# Varying a minibinder against MoaE

The binder covered a surface of the molybdopterin guanine dinucleotide biosynthesis protein MoaE, from Euryarchaeota, where strands bearing aromatic and charged side chains adjoin loops and helices. The starting design, a helical minibinder of 91 residues, met it mainly through helices 2 and 3. All structures and binding outcomes here were computed, not measured.

Target sequence: MIKIQKENFSIDEELKKIKNDKCGASVIFLGTVKSEMNGKKVMKLELDAYVEMAEKKLHEIEIDAKKKYSIVESSIIHRYGELCVGDSIVLIIVKSIDRTKSFEAAKYILERLKEEAPLFKKEYMEDKVFWHGGI

Starting binder sequence: MTREEIKELLKAVMGYTDEEVELNMKGVEKVARLSREIKTPEGRKKFVDFVITIVMGDFLKEMLEGAEKLSPEKLELVEQYIREFEELFSQ

Predicted structure:
């Protein structure tokens, strides 16, 4: 299940949506807005998303991860818009019967998301605004 | 502009560290790569317009304003950077 959204999410609610009693392994990755970058205070974060392409990219990544790591259930939610320090940015949930493959799949999804998804981060720091295409 | 000229321009105008320059330039490369994946001219134009106006708009405005405060030479270099940037995405 893929969501590109401005709204916050609940980890507990998302876990319930993809509950599967055949899966003994769940890996959860939560990305949040850091308070510092390169020793400088981050005041806020702005995320821009090209939503239709981002959804397509994440769908492709999810399909590939399910095939490569035999994943049973997955959820990928990425926020965009204006975020404050400590706010949640991204949630990746992977569920399978194998804990090692679940960890590998979560890492694979995160790495491809950062490289391939049209999600762009702008950090407002105490002394400057910094733009980079990464997330 | 050469890679080294762009690096020095970003440092002078935006106050970026070497690490910040590298991250910024990776972002530009990501935009170029994503643009090339779009198969139709109208879809690519829509994506490029989104990037120039929404994603990078404040960054480009800050570069222009910062360069203007420094010197006419820096302003000309930033204007050249922006033109080359738009050409890169239109490939």

Each step mutated the incumbent, the best binder so far, which stayed in place unless a variant surpassed it.

## Step 1: M14E/K30Y

Against the target, M14E/K30Y was predicted to perform far worse than the incumbent. Binder Lys30 had hydrogen-bonded to the backbone of target Lys114, Ala117, Leu119 and Gly133, while binder Met14 only grazed the surface. The variant could not be placed reliably, leaving the cause unresolved.

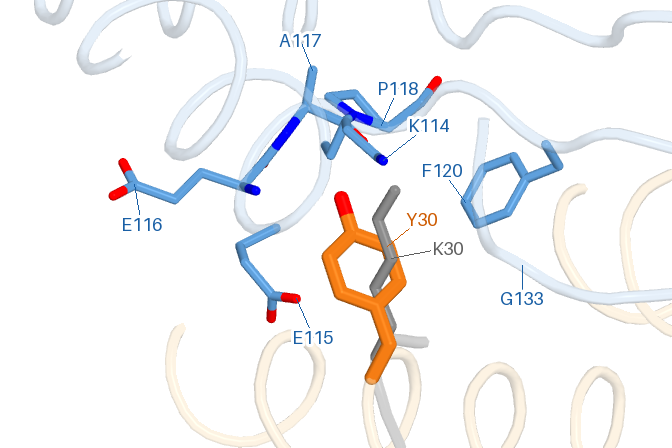
K30Y laid onto the earlier pose, with the old side chain gray, the new one orange, and target residues including Lys114, Ala117 and Gly133 blue. Dashes in these pictures mark polar contacts in a single prediction; the discussion ignores those that don't recur across predictions.

## Step 2: E37M/F50W

With E37M/F50W, the binder was expected to bind as before. Its Trp50 kept phenylalanine's packing against target Ala49, Tyr50 and Phe120 and also reached Asp48, while its Met37 gave up a salt bridge to target Lys57. Gain and loss may have cancelled.

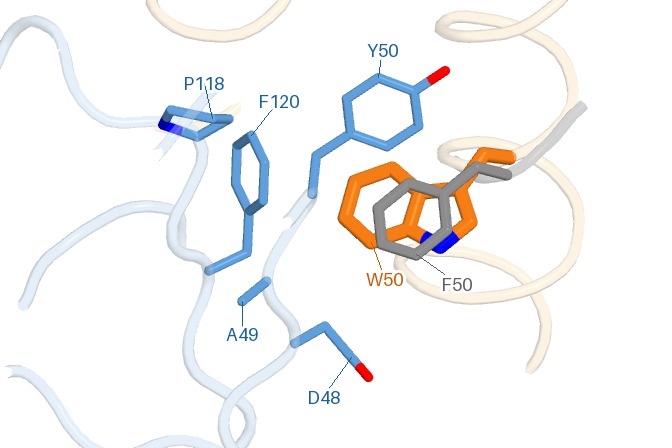
F50W beside target Asp48, Ala49, Tyr50 and Phe120.

## Step 3: Y16Q/T17Q

Per the model, Y16Q/T17Q probably impaired recognition severely. In a binder loop, Tyr16 had rested against target Lys128 and Phe130, whereas its neighbour Thr17 had no lasting contact. Losing the ring was thus the likelier cause, although no dependable pose emerged.

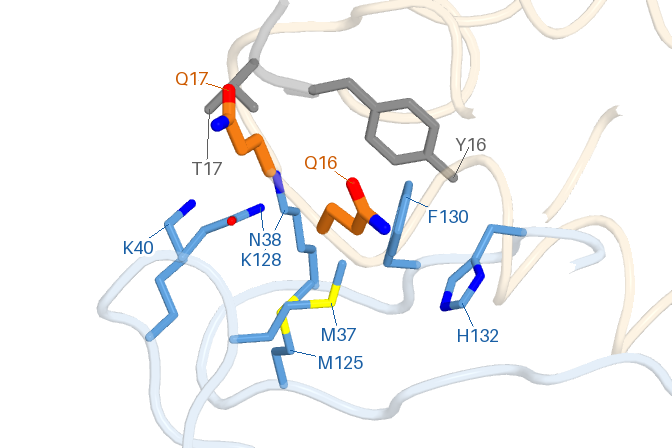
Y16Q/T17Q laid onto the earlier pose, near target Lys128 and Phe130.

## Step 4: E19H/D58E

For E19H/D58E, the computed call was no real difference. The binder's longer Glu58 reached target Tyr124 and kept the salt bridge to Lys122, but remained near the like charge of target Glu46. Binder His19 stayed peripheral, and packing lost by binder Tyr16 and Phe59 may have offset any gain.

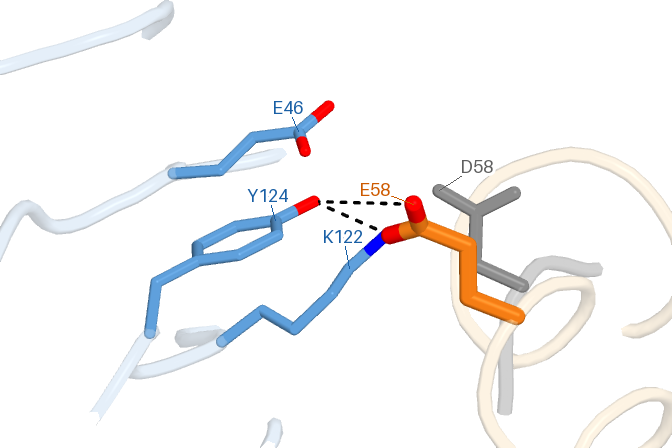
D58E among target Glu46, Lys122 and Tyr124.

## Step 5: L23E/E62Q

L23E/E62Q roughly tied with the incumbent in predicted binding. Binder Glu23 exchanged packing on target His132 for a backbone hydrogen bond with Gly133. Binder Gln62 bonded to the backbone of target Val129, but binder Asn24 lost its bond to target Trp131, suggesting an even trade.

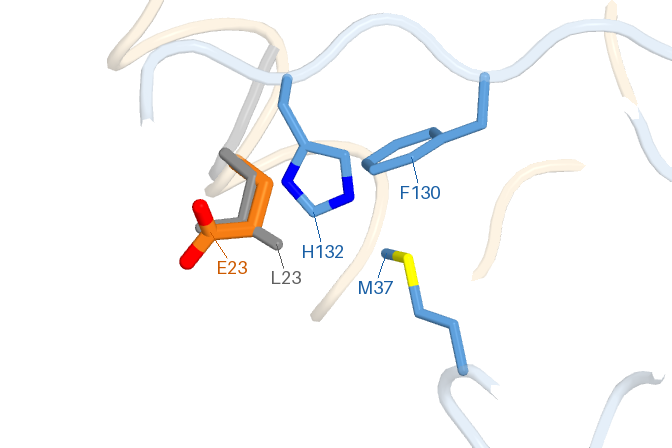
L23E near target Met37, Phe130 and His132.

## Step 6: E37V/F50Y

As modelled, E37V/F50Y probably bound about as strongly as the incumbent. Binder Tyr50 hydrogen-bonded to the backbone of target Ala49 but no longer lay against Phe120. The salt bridge to target Lys57 vanished again without evident cost, suggesting it was dispensable.

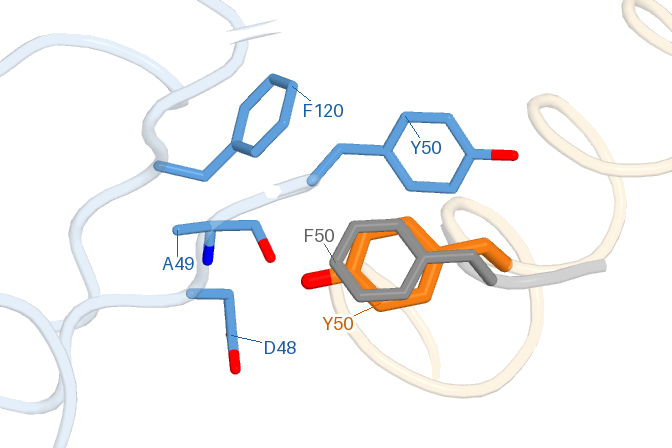
F50Y beside target Ala49, Tyr50 and Phe120.

## Step 7: K30H/R33H

K30H/R33H was predicted to perform worse than the incumbent. Binder His30 bonded to the backbone of target Glu115 and Gly133 without reproducing lysine's network, and binder His33 lost arginine's hold on target Glu115. Histidine, shorter and mostly neutral, may have lacked the reach and charge for this site.

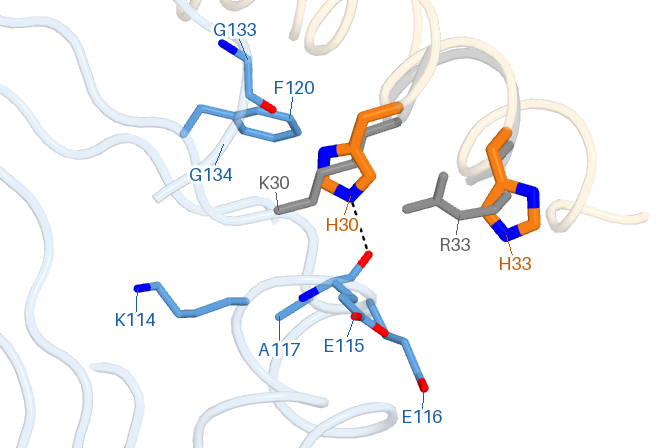
K30H/R33H near target Lys114, Glu115 and Gly133.

## Step 8: E19N/K30F

Carrying E19N/K30F, the binder was expected to bind much as before. Its Phe30 replaced lysine's hydrogen bonds with packing on target Glu115, Glu116, Phe120 and Gly134, while its Asn19 bonded to target Asn38. Either gain might have compensated for losing the lysine.

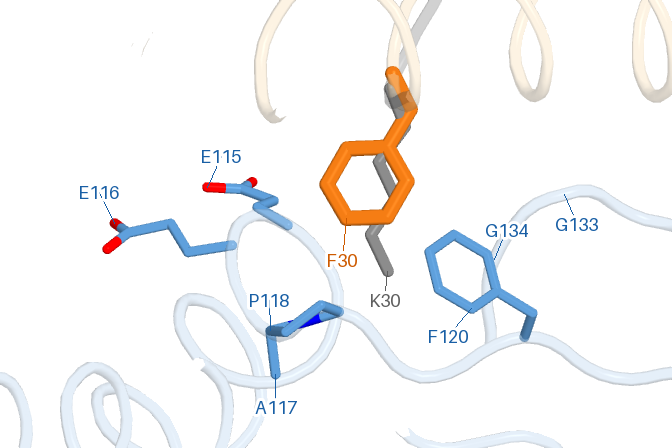
K30F beside target Glu115, Glu116, Phe120 and Gly134.

## Step 9: K30M/F50M

According to the model, K30M/F50M probably weakened recognition greatly. Binder Met30 also traded hydrogen bonds for packing, but this time binder Met50 retained only target Tyr50, and binder Arg33 lost its salt bridge. Disturbing both sites together may explain the drop.

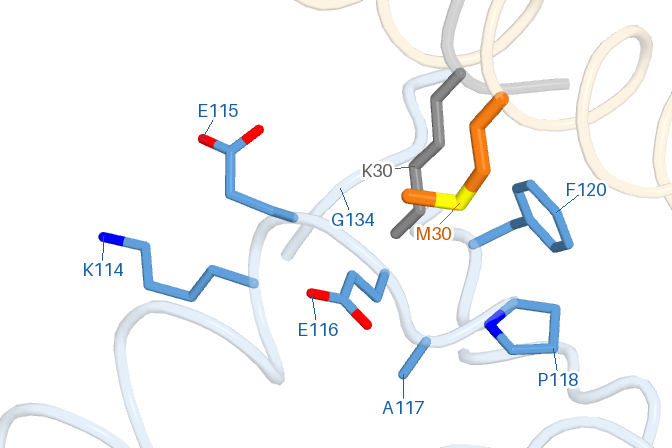
K30M beside target Glu115, Glu116, Ala117 and Phe120.

## Step 10: N24E/V55L

The computed verdict on N24E/V55L was worse binding. Binder Glu24 lost the hydrogen bond to the backbone of target Trp131, while binder Leu55 kept valine's partners and added a backbone bond to target Lys122. Earlier ties had also lost the Trp131 bond, so the contacts did not explain this result.

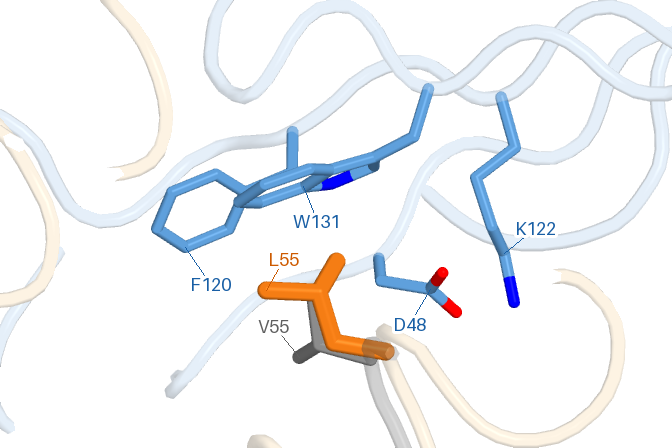
V55L among target Asp48, Phe120, Lys122 and Trp131.

## Step 11: F50W/F59V

Between F50W/F59V and the incumbent, the predicted advantage went to the variant, which became the new incumbent. Binder Trp50 again reached target Asp48, and binder Val59 lay along target Val129, Phe130 and Trp131, where phenylalanine had engaged only Trp131. Broader packing plausibly helped, though neither mutation was tested alone.

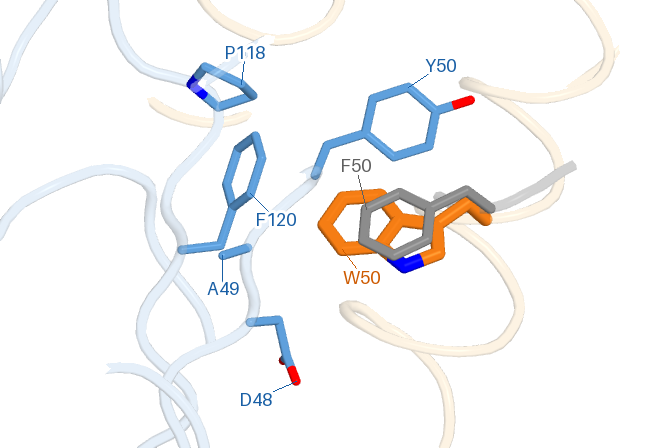
F50W with target Asp48, Ala49, Tyr50 and Phe120.

## Step 12: G15E/G27V

In the model, G15E/G27V probably bound far less strongly. Binder Glu15 preserved the backbone bond to target Lys128. Binder Val27, however, put a branched side chain against target Phe120 and Trp131 through Gly133, and binder Val28 lost contact with Trp131. Glycine had perhaps allowed helix 2 to sit close.

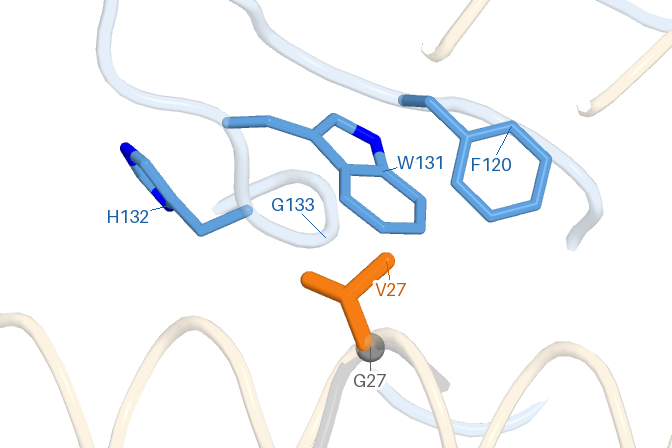
G27V facing target Phe120, Trp131, His132 and Gly133.

## Step 13: G27F/D58M

Against the target, G27F/D58M was predicted to perform far worse than the incumbent. Binder Phe27 met target Phe120, Trp131 and Gly133, and binder Val28 again parted from Trp131, consistent with crowding. Binder Met58 also forfeited a hydrogen bond to target Tyr124, which may have contributed.

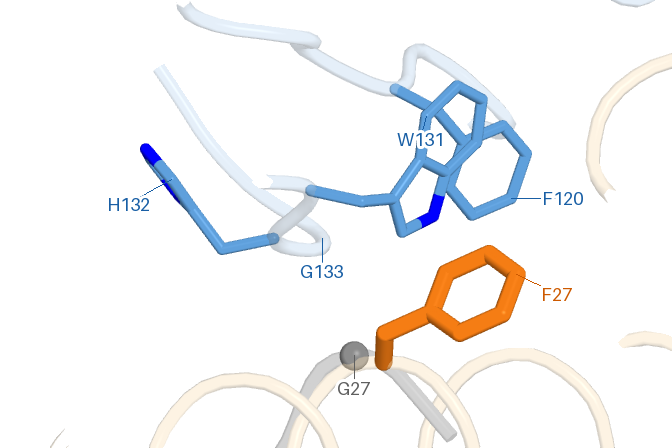
G27F facing target Phe120, Trp131 and Gly133.

## Step 14: N24D/I38M

With N24D/I38M in place, predicted binding stayed about the same. Binder Asp24 still hydrogen-bonded to target Trp131, though no longer to its backbone, and binder Met38 settled against target Met53. Losses elsewhere, including binder Tyr16's bond to target Val129, may have balanced the added packing.

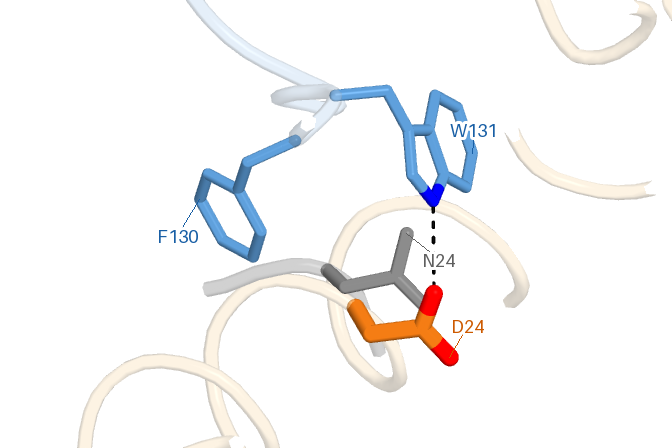
N24D beside target Phe130 and Trp131.

## Step 15: E19S/V55F

Per the model, E19S/V55F probably impaired recognition. Binder Val55 had fitted among target Asp48, Phe120 and Trp131, its backbone bonded to Lys122. Phenylalanine retained only Trp131, suggesting the ring was too large. Binder Ser19, like the glutamate before it, merely brushed target Asn38.

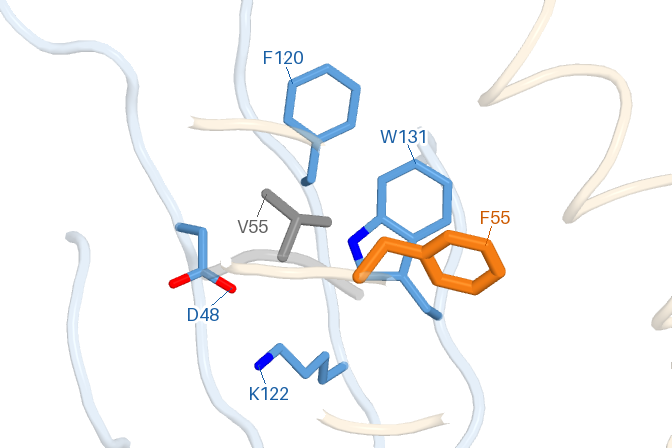
V55F near target Asp48, Phe120, Lys122 and Trp131.

## Step 16: M14Q/V55R

For M14Q/V55R, the computed call was far worse. Binder Arg55 likewise kept only target Trp131 and formed no salt bridge with Asp48, so its bulk and charge were probably hard to accommodate. Binder Gln14 gave up only marginal contacts.

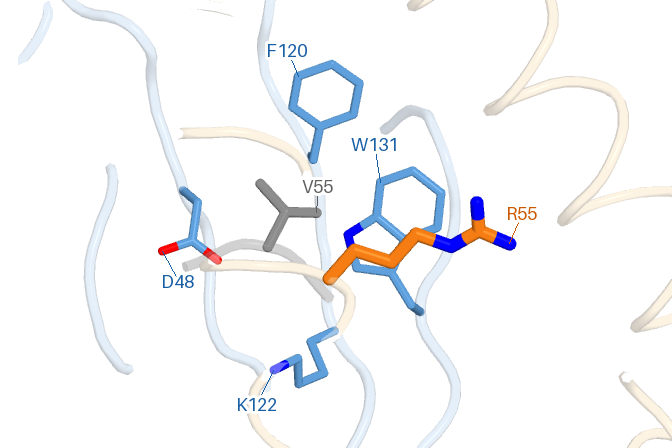
V55R near target Asp48, Phe120, Lys122 and Trp131.

## Step 17: V55S/E62Q

V55S/E62Q held the advantage in predicted binding and replaced the incumbent. Binder Ser55 hydrogen-bonded to target Asp48 and Trp131 while keeping its backbone bond to Lys122. A small hydroxyl group apparently suited this confined, partly polar site. Binder Gln62 bonded to the backbone of target Val129, as in the tie at step 5, and may have shared the credit.

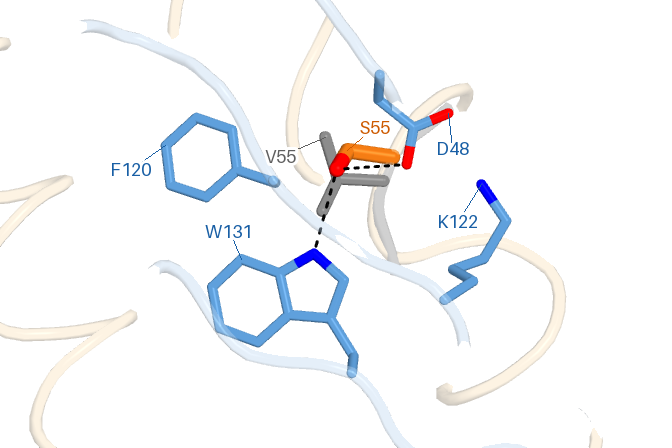
V55S among target Asp48, Phe120, Lys122 and Trp131.

## Step 18: V51A/D58P

As modelled, V51A/D58P probably bound more strongly, and it became the incumbent. Binder Ala51 relinquished a glancing contact with target Trp131, and binder Pro58 exchanged a hydrogen bond to target Tyr124 for packing against Lys122. Proline may have stiffened the backbone or eased repulsion near target Glu46, but its effect was not isolated.

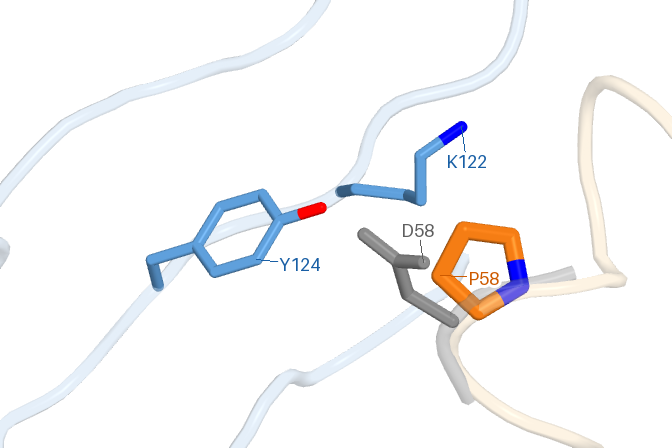
D58P beside target Lys122 and Tyr124.

## Step 19: R33K/I54L

R33K/I54L was predicted to perform on par with the incumbent. Binder Lys33 lost arginine's salt bridge and hydrogen bond to target Glu115, apparently at little cost. Binder Leu54 kept the bond to target Lys122, which ran through the binder's backbone and so needed no particular side chain.

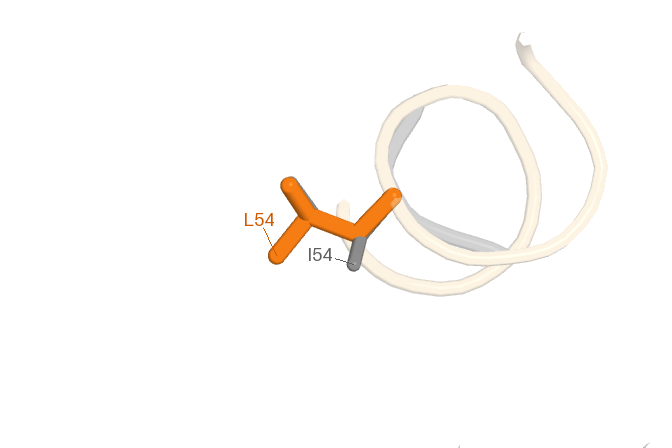
I54L, with no target residue close enough to be drawn.

## F50W/V51A/V55S/D58P/F59V/E62Q

The best design combined the mutations of steps 11, 17 and 18, all in helix 3, and was predicted to bind far better than the start.

Final binder sequence: MTREEIKELLKAVMGYTDEEVELNMKGVEKVARLSREIKTPEGRKKFVDWAITISMGPVLKQMLEGAEKLSPEKLELVEQYIREFEELFSQ

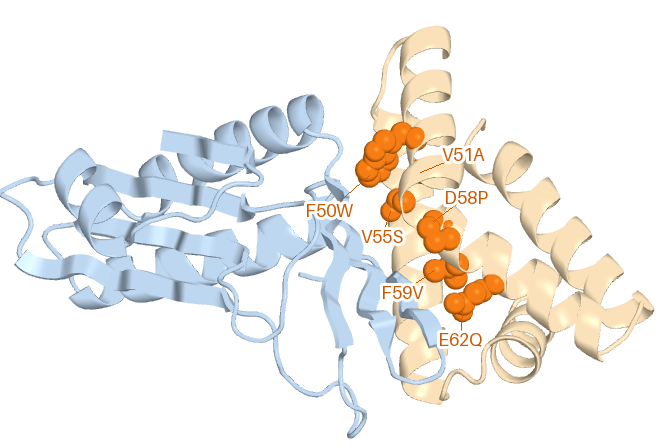
The final complex, with the target pale blue, the binder pale orange, and side chains that differ from the start as orange spheres.

## What MoaE wants from a binder

The predictions favored nonpolar cover for the target's aromatic residues, together with hydrogen bonds to its backbone. On the binder's loop and helix 2, that meant Tyr16 against target Phe130, Val28 and Val31 over target Trp131, and Lys30 reaching the backbone around target Ala117, although phenylalanine there was tolerated in one pairing.

On helix 3, they favored a broad tryptophan at position 50, a small hydrogen-bonding serine at 55 and a compact valine at 59, accompanied by Ala51, Pro58 and Gln62. The salt bridges from binder positions 33 and 37 appeared expendable.

Because mutations came in pairs, these preferences remained inferences. The clearest predicted things to avoid in the binder were removing the ring at 16, placing methionine at both 30 and 50, replacing Gly27 with a bulky residue, and putting anything larger than valine at 55.